# Antibody Fv variants against a mycobacterial DUF3562 domain-containing protein

Target, a DUF3562 domain-containing protein from Mycobacteriaceae: MPPRAGISEQTRIAEIERRLMEQFPGISIEVLDAAVREHHSRFQASPIRDFIPLLVEKRVRQELAEASLSHPVA

Starting antibody Fv: VH: QITLKESGPTLVKPTQTLTLTCTFSGFSLSTVDIGVSWIRQPPGKALEWLASIFLFDYKANNPSLKSRLTVTKDTSKNQVVLTMTNMDPVDTATYYCARTLIDEDYTVRITIWGQGTLVTVSS VL: DIQMTQSPSSLSTSVGDRVTITCRASQDIYNSLAWYQQKPGKAPKLLIYAADNLESGVASRFSGSGSGTDFTFTISSLQPEDVATYFCQQSFTFTSTFGQGTKLEIK

Structure prediction before any mutation:
């Protein structure tokens, strides 16, 4: 039941951070890194690691999109 | 509108390799929580999940069939390809591809199914 | 390997009756269970996900309950169009196992 061979979870998390930086260029690196680390830490006790990087990106995107939509415009 | 369609041979001989293509529209495999699954159903029998593929080539395979299955994707063509080796008459079934979501509770749900294609394995 | 035991294998009842179908998992799958409806000659249709969430566009007479190892699917008042085979599906480890199905008929 281990994750896919040859790809470390930490390497994939780094790739996700790069993807998020490209897609949210107005967010500081410090805020983005904190969000990624926060959501990743929520899985640290999970016995199932196979898709954790995908779930982390999903949660961070949701957080960042909500923050963008909450900016006062009206 | 989201659609998926299975294409490939409908008749194969024992020991041959089956290759099926899923062509889909209305979604992309560039989204982290969206994937495609292959499921089959022998006539009159239960559904059997075969494999799923997601972004970054994350894959899950039915452990009982793992050595016979390969799933690949071509994101630019909106296609996923299933290859199954050493076909046998017991593999006769309707084969479906389907849009699949990963949810936060380690749940995988199969939301939109193709119409299916019957593959008969016979000499 | 997680086995799903679905019961009954077939059921014949009258329009308007309450229908109950159960699935039992061989180990704790939390709420990672879905229910599908399949009419003859058609692909399955998702009805319930995460044990008790109704999929959008699905009639409210369908419901699900349970967690852990024991799960129940209910049709509160059977309609003629509900004649179908129903399957449960577990997906806890990102792999899937379907129950063997329950064929529902009207007397």
């Amino acid at each position: 039941m281990p994750p896919r061979a040859g790809i470390s979870e930490q390497t994939r998390i780094a790739e996700i951070e790069r993807r998020l930086m490209e897609q949210f260029p107005g967010i500081s690196i410090e805020v983005l890194d904190a969000a990624v680390r926060e959501h990743h830490s929520r899985f640290q006790a999970s016995p199932i690691r196979d898709f954790i990087p995908l779930l982390v990106e999903k949660r961070v995107r949701q957080e960042l999109a909500e923050a963008s939509l909450s900016h006062p415009v009206a | 509108q989201i659609t998926l369609k299975e294409s490939g041979p409908t008749l194969v001989k024992p020991t041959q390799t089956l290759t099926l293509t899923c062509t889909f529209s209305g979604f992309s495999l560039s989204t982290v929580d969206i994937g495609v699954s292959w499921i089959r159903q022998p006539p009159g029998k239960a559904l059997e999940w075969l494999a799923s593929i997601f972004l970054f080539d994350y894959k899950a395979n039915n452990p009982s069939l793992k050595s016979r299955l390969t799933v690949t994707k071509d994101t630019s063509k909106n296609q996923v390809v299933l290859t199954m080796t050493n076909m046998d008459p017991v593999d006769t079934a309707t084969y479906y591809c389907a849009r699949t979501l990963i949810d936060e509770d380690y749940t995988v749900r199969i939301t939109i199914w193709g119409q299916g294609t019957l593959v008969t394995v016979s000499s | 390997d997680i086995q799903m035991t679905q019961s009954p294998s077939s059921l014949s009842t009258s329009v308007g009756d309450r229908v109950t179908i159960t699935c039992r998992a061989s180990q704790d799958i939390y709420n990672s269970l879905a229910w599908y409806q399949q009419k003859p000659g058609k692909a399955p249709k998702l009805l319930i996900y995460a044990a008790d969430n109704l999929e959008s566009g699905v009639a409210s007479r369908f419901s699900g309950s349970g967690s852990g190892t024991d799960f129940t699917f209910t049709i509160s008042s059977l309609q003629p169009e509900d004649v179908a085979t129903y399957f449960c599906q577990q997906s806890f480890t990102f792999t899937s196992t379907f129950g063997q199905g329950t064929k529902l008929e009207i007397k």

The modelled site on the target was mostly helical. It comprised hydrophobic residues (Phe43, Pro47, Ile48 and Phe51 to Leu55), basic residues (Arg12, Arg19, Lys58, Arg59 and Arg61) and polar neighbours such as Gln23, Asp50 and Glu57.

All structures and changes in binding were predicted computationally, and none was checked by measurement. Residues are numbered sequentially along each chain. Each round was compared with the parent sequence, meaning the best design up to that point.

## Round 1: heavy-chain D33S and E104V

These substitutions removed acidic side chains from CDR-H1 and CDR-H3. The starting design had no reliable placement on the target, so their original contacts were unknown. The variant showed reduced predicted binding and was dropped. Its placement was also uncertain, leaving the loss unexplained.

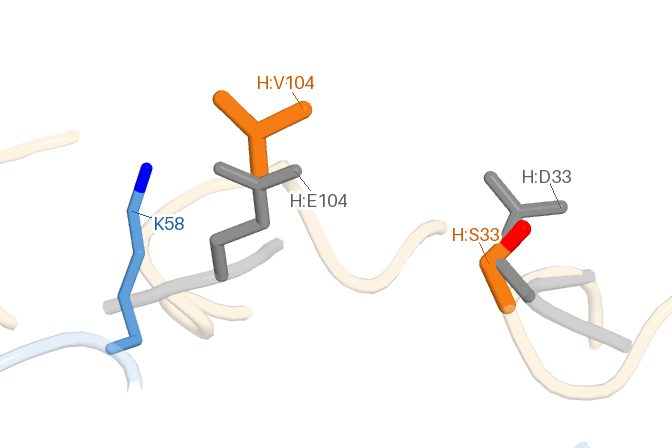
Heavy-chain D33S and E104V with target Lys58, the old binder laid onto the new pose (old side chains gray, new ones orange, target residues blue). These views use one predicted model apiece and draw its polar contacts as dashes; some don't hold up in repeat predictions, and the text doesn't count them.

## Round 2: heavy-chain I102V

Heavy-chain Ile102 in CDR-H3, whose contacts were unknown, was shortened by one carbon. Predicted recognition of the target was poorer, and the parent sequence was kept. No dependable model of the complex emerged to show why.

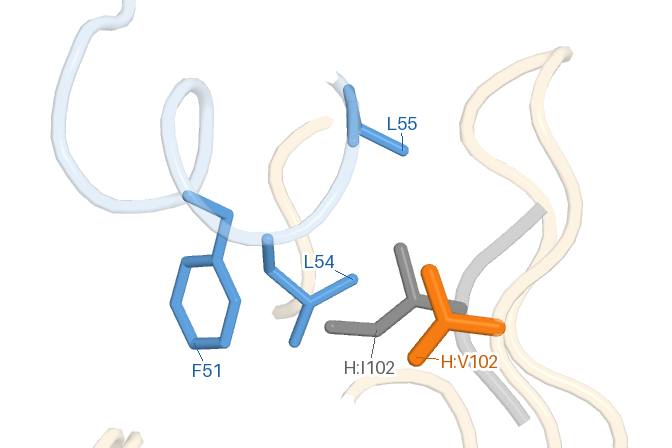
Heavy-chain I102V with target Phe51, Leu54 and Leu55.

## Round 3: heavy-chain D33N and L55G

D33N neutralized a CDR-H1 charge and L55G removed a CDR-H2 side chain, neither with known partners. In simulations, the variant was predicted to bind about as favorably as the parent sequence. It still lacked a defined pose and was not carried forward.

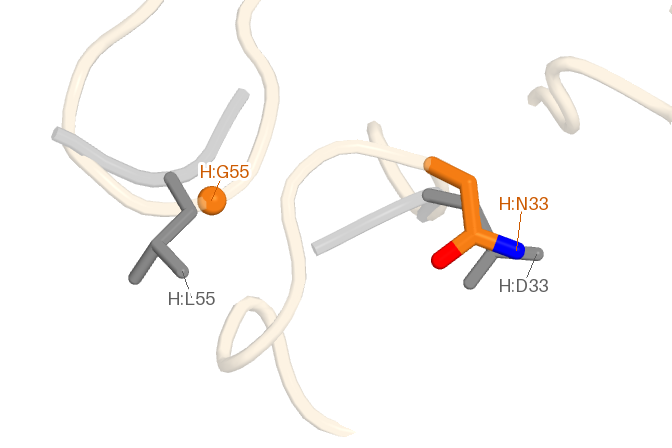
Heavy-chain D33N and L55G, with the old binder laid onto the new pose.

## Round 4: heavy-chain Y106D

A small acidic residue replaced heavy-chain Tyr106 in CDR-H3, whose contacts could not be assigned. The variant showed greatly improved predicted binding and became the parent sequence. The complex now had a well-defined pose, with heavy-chain Asp106 resting against target Leu55 and forming salt bridges to target Lys58 and Arg59. Pairing with these adjacent positive charges probably anchored the loop.

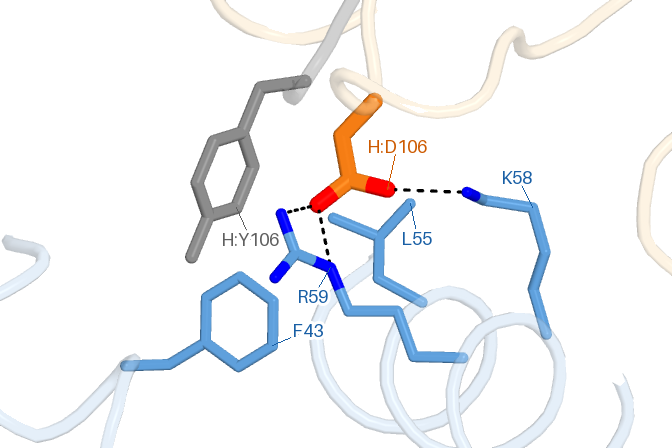
Heavy-chain Y106D with target Phe43, Leu55, Lys58 and Arg59, the old binder laid onto the new pose.

## Round 5: heavy-chain E104Y

Tyrosine replaced heavy-chain Glu104, which only grazed target Lys58, Arg59 and Gln62. Predicted recognition was much poorer, so the glutamate stayed. The variant could no longer be placed reliably. Despite its light contact, the glutamate may have contributed electrostatic attraction to this basic patch.

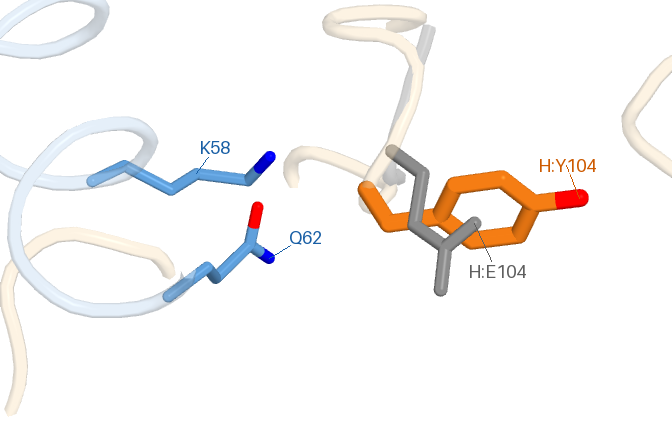
Heavy-chain E104Y with target Lys58 and Gln62.

## Round 6: heavy-chain F56W and L101E

Heavy-chain Phe56 in CDR-H2 lay against target Arg19, while heavy-chain Leu101 in CDR-H3 had no persistent target contact. In simulations, the double variant was predicted to bind more favorably than the parent sequence, which it replaced.

Heavy-chain Trp56 kept the Arg19 contact and made a hydrogen bond to target Glu57 and a backbone hydrogen bond to target Arg12. Heavy-chain Glu101 found no lasting partner. Tryptophan offers a ring NH that phenylalanine lacks, a plausible source of the gain, although neither substitution was tested alone.

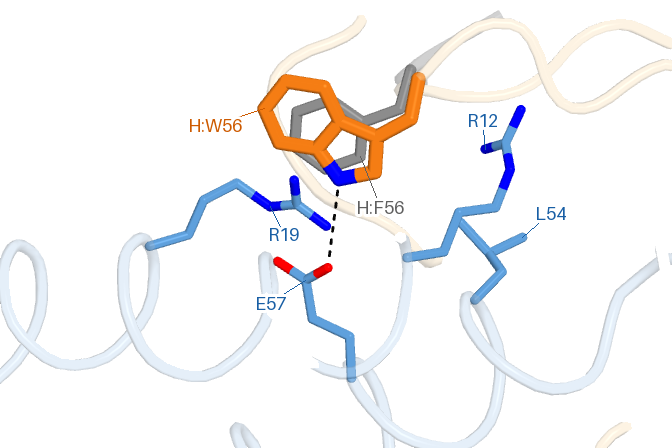
Heavy-chain F56W with target Arg12, Arg19, Leu54 and Glu57.

## Round 7: heavy-chain D106L

Leucine replaced heavy-chain Asp106, which touched target Leu55 and paired with target Lys58 and Arg59. The variant showed sharply reduced predicted binding and was dropped. Its pose became uncertain, suggesting that this parent sequence depended on the aspartate's salt bridges.

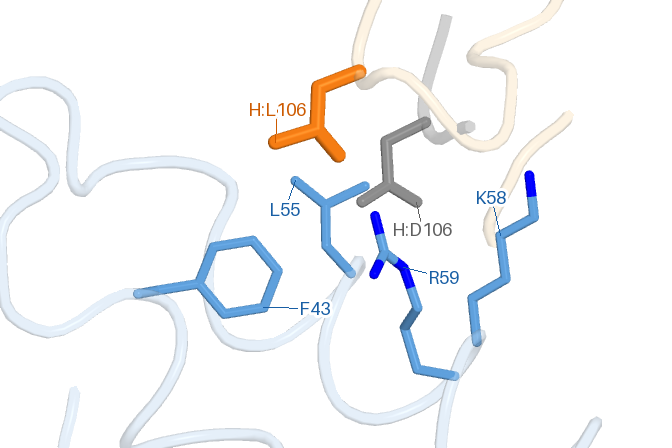
Heavy-chain D106L with target Phe43, Leu55, Lys58 and Arg59.

## Round 8: heavy-chain W56F and I102V

Heavy-chain Trp56 contacted target Arg12, Arg19 and Glu57, and heavy-chain Ile102 leaned on target Lys58. With both made smaller, predicted recognition was poorer, and the parent sequence stood. The Glu57 hydrogen bond disappeared, the other contacts at these positions survived, and light-chain Phe94 reached target Leu54. The missing bond may have mattered, but I102V had also been unfavorable alone.

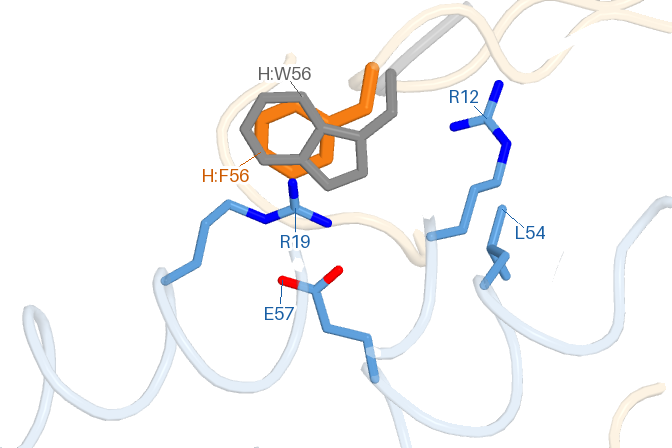
Heavy-chain W56F with target Arg12, Arg19, Leu54 and Glu57.

## Round 9: heavy-chain Y58V and D106E, light-chain F94R

Heavy-chain Tyr58 in CDR-H2 hydrogen-bonded to target Arg12 and lay across it and target Asp50, Phe51, Pro53 and Leu54. Heavy-chain Asp106 paired with target Lys58 and Arg59, and light-chain Phe94 in CDR-L3 covered target Phe51 and Leu55. The variant was computed to bind less favorably and was set aside.

Heavy-chain Val58 lost target Arg12 and Pro53, and heavy-chain Glu106 made no salt bridges despite keeping the charge. Light-chain Arg94 met target Ile48 and Phe51, and neighbouring contacts rearranged. Any of the substitutions could have contributed.

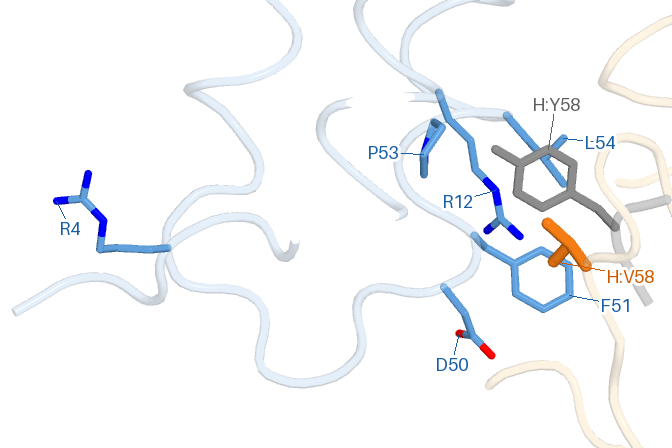
Heavy-chain Y58V with target Arg12, Asp50, Phe51, Pro53 and Leu54.

## Round 10: heavy-chain Y58F and E104Y

Y58F removed the hydroxyl from the tyrosine bonded to target Arg12, and E104Y replaced a glutamate that brushed target Lys58 and Gln62. The variant showed reduced predicted binding and was not kept. Heavy-chain Phe58 retained most of the packing but lost the hydrogen bond and target Asp50, while heavy-chain Tyr104 only skimmed target Lys58. The lost hydroxyl, the lost charge or both may have been responsible.

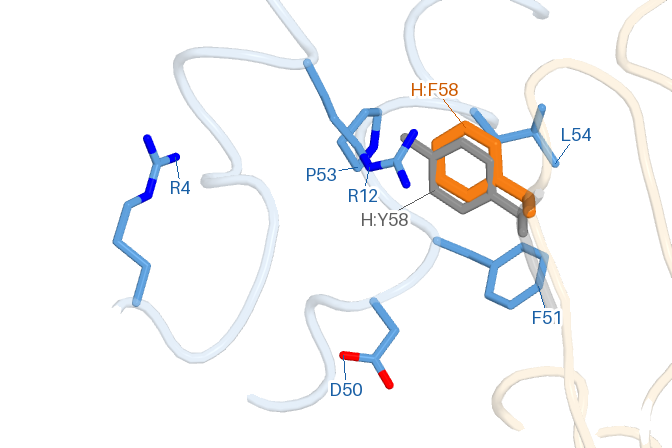
Heavy-chain Y58F with target Arg12, Asp50, Phe51, Pro53 and Leu54.

## Round 11: heavy-chain Y58E and D103Q, light-chain F94Y

Heavy-chain Tyr58 and light-chain Phe94 both touched the target around Phe51, and heavy-chain Asp103 in CDR-H3 made a backbone hydrogen bond to target Lys58. Predicted recognition was far poorer, and the parent sequence remained. No reliable pose was found. A carboxylate near target Asp50 and its hydrophobic neighbours could be costly, but that effect was not isolated.

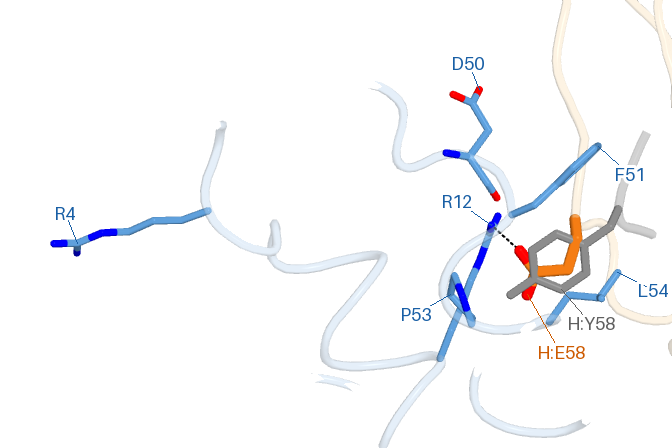
Heavy-chain Y58E with target Arg12, Asp50, Phe51, Pro53 and Leu54.

## Round 12: heavy-chain Y58L

Leucine replaced the tyrosine spanning target Arg12, Asp50, Phe51, Pro53 and Leu54. In simulations, the variant was predicted to bind less favorably, and it was dropped. Heavy-chain Leu58 no longer reached target Arg12 or Pro53, and heavy-chain Trp56 moved onto them, giving up target Arg19 and Glu57. Hydrophobicity alone apparently could not replace tyrosine's reach and hydrogen bonding.

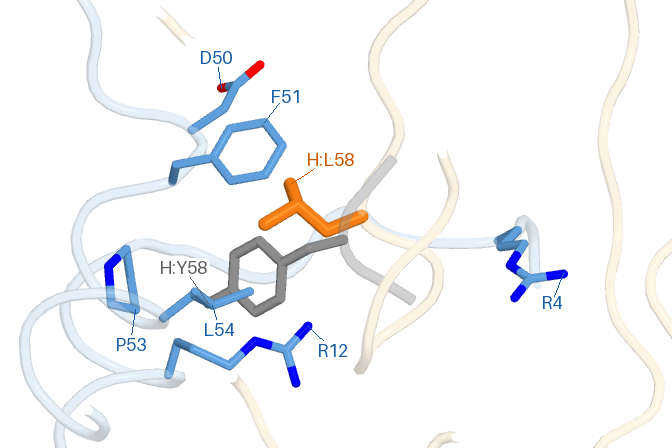
Heavy-chain Y58L with target Arg12, Asp50, Phe51, Pro53 and Leu54.

## Round 13: heavy-chain F54I, W56E and Y58D

Three CDR-H2 aromatics were replaced. Heavy-chain Phe54 sat against target Phe51 and Leu54, while heavy-chain Trp56 and Tyr58 extended the contact to target Arg12, Arg19 and Glu57. The variant showed greatly reduced predicted binding and was discarded. It had no settled pose, possibly because so much aromatic surface was removed at once.

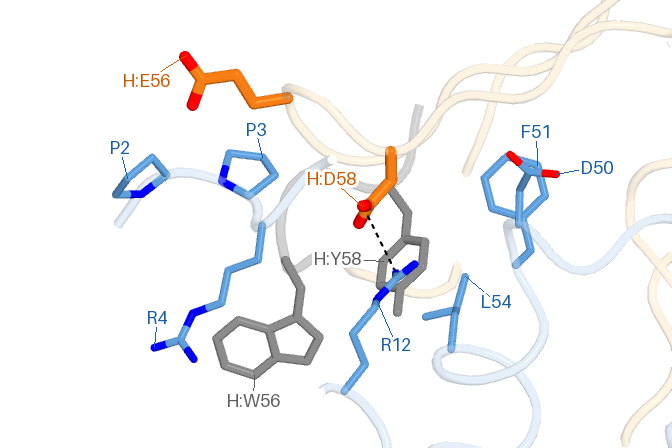
Heavy-chain W56E and Y58D with target residues including Arg12, Asp50, Phe51 and Leu54.

## Round 14: heavy-chain A60G

This substitution removed a CDR-H2 methyl group that touched target Phe51. Predicted recognition was poorer, so the alanine stayed. Heavy-chain Gly60 only brushed target Asp50 and Phe51. New hydrogen bonds formed nearby, but heavy-chain Val32, Asp33 and Tyr58 lost packing against target Leu54, Lys58 and Phe51, respectively. Glycine's smaller size and flexibility may have loosened the fit.

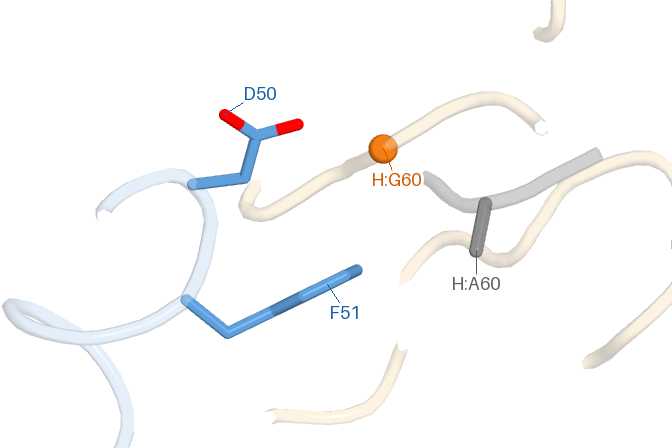
Heavy-chain A60G with target Asp50 and Phe51.

## Round 15: heavy-chain I102V and D106L, light-chain F94I

Heavy-chain Ile102 touched target Lys58, heavy-chain Asp106 engaged target Leu55, Lys58 and Arg59, and light-chain Phe94 lay on target Phe51 and Leu55. The variant was computed to bind more favorably and became the parent sequence.

The pose shifted. Heavy-chain Leu106 settled among target Phe43, Ile48, Phe51, Ile52 and Leu55, and heavy-chain Val102 met target Phe51. Light-chain Ile94 touched target Asp50 and Phe51, with a backbone hydrogen bond to Asp50. Heavy-chain Asp33 gained a salt bridge to target Lys58, whereas heavy-chain Asp103 lost its bond there and heavy-chain Tyr58 and Ala60 left target Phe51.

I102V and D106L had each been unfavorable alone, so the gain appeared to depend on the combination. The shift probably let leucine fill a hydrophobic patch while other acidic residues met the target's positive charges.

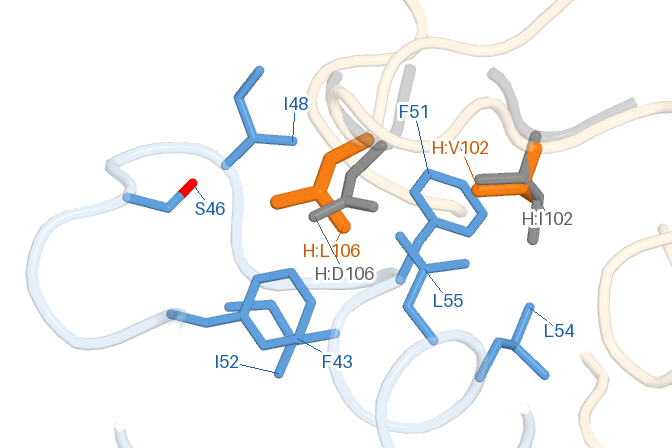
Heavy-chain I102V and D106L with target Phe43, Ile48, Phe51, Ile52 and Leu55, the old binder laid onto the new pose.

## Round 16: light-chain F92S

Serine replaced light-chain Phe92 in CDR-L3, which rested on target Pro47 and Ile48. The variant showed essentially unchanged predicted binding, and the parent sequence was retained. The serine only grazed target Ile48, but light-chain Tyr30 gained contact with that residue, which may have compensated.

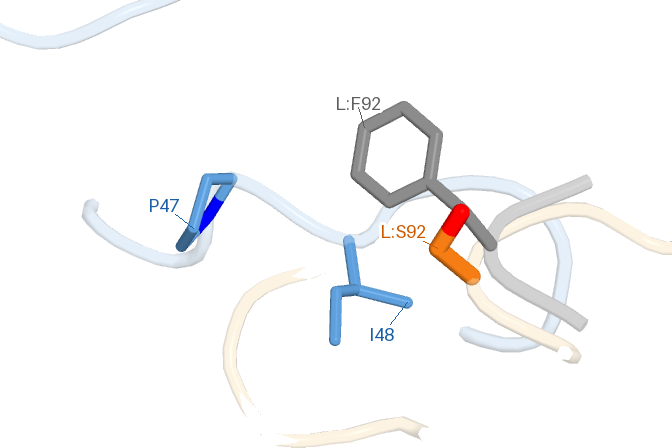
Light-chain F92S with target Pro47 and Ile48.

## Round 17: heavy-chain D57Y, L106I and V108W

Heavy-chain Asp57 in CDR-H2 had no stable target contact. In CDR-H3, Leu106 filled the hydrophobic patch and Val108 touched target Phe51. Predicted recognition was much poorer, and the variant was dropped.

Heavy-chain Tyr57 reached target Ile16 and Arg19 and heavy-chain Trp108 stayed on target Phe51, but heavy-chain Ile106 lost target Phe51 and Ile52. Isoleucine's different branching or crowding by tryptophan might have spoiled the fit, though the three effects could not be separated.

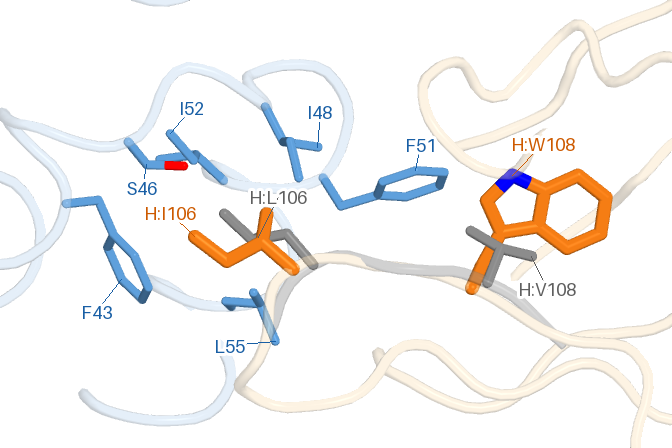
Heavy-chain L106I and V108W with target Phe43, Ile48, Phe51, Ile52 and Leu55.

## The final design

The round 15 variant was the best overall, with a confidently modelled interface and far better predicted binding than the start. It differed from the start by heavy-chain F56W, L101E, I102V and Y106L and light-chain F94I.

Final sequence: VH: QITLKESGPTLVKPTQTLTLTCTFSGFSLSTVDIGVSWIRQPPGKALEWLASIFLWDYKANNPSLKSRLTVTKDTSKNQVVLTMTNMDPVDTATYYCARTEVDEDLTVRITIWGQGTLVTVSS VL: DIQMTQSPSSLSTSVGDRVTITCRASQDIYNSLAWYQQKPGKAPKLLIYAADNLESGVASRFSGSGSGTDFTFTISSLQPEDVATYFCQQSFTITSTFGQGTKLEIK

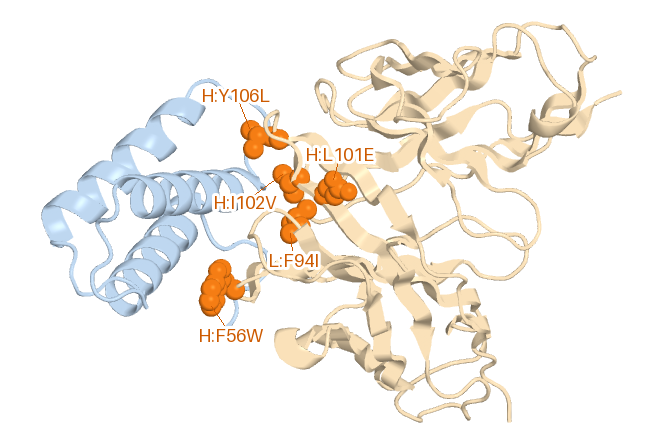
The whole final complex, with the target pale blue, the binder pale orange and side chains that differ from the start as orange spheres.

## What the predictions favored

The predictions favored a close hydrophobic fit around target Phe51, supplied by leucine at heavy-chain 106, valines at heavy-chain 102 and 108, and isoleucine at light-chain 94. Position 106 depended on its neighbours: alongside heavy-chain Ile102 and light-chain Phe94, aspartate was strongly preferred to leucine.

They also favored acidic residues facing target Lys58 and Arg59, a role finally filled by heavy-chain Asp33 and Glu104. In CDR-H2 they favored the aromatics Phe54, Trp56 and Tyr58, with the clearest evidence for Tyr58. Light-chain 92 tolerated a small polar residue.

The changes to avoid, by these predictions, were replacing heavy-chain Tyr58 or Glu104, stripping CDR-H2 of its rings, introducing glycine at heavy-chain 60 (tested only in the earlier pose), and removing salt bridges to the basic patch without supplying other contacts.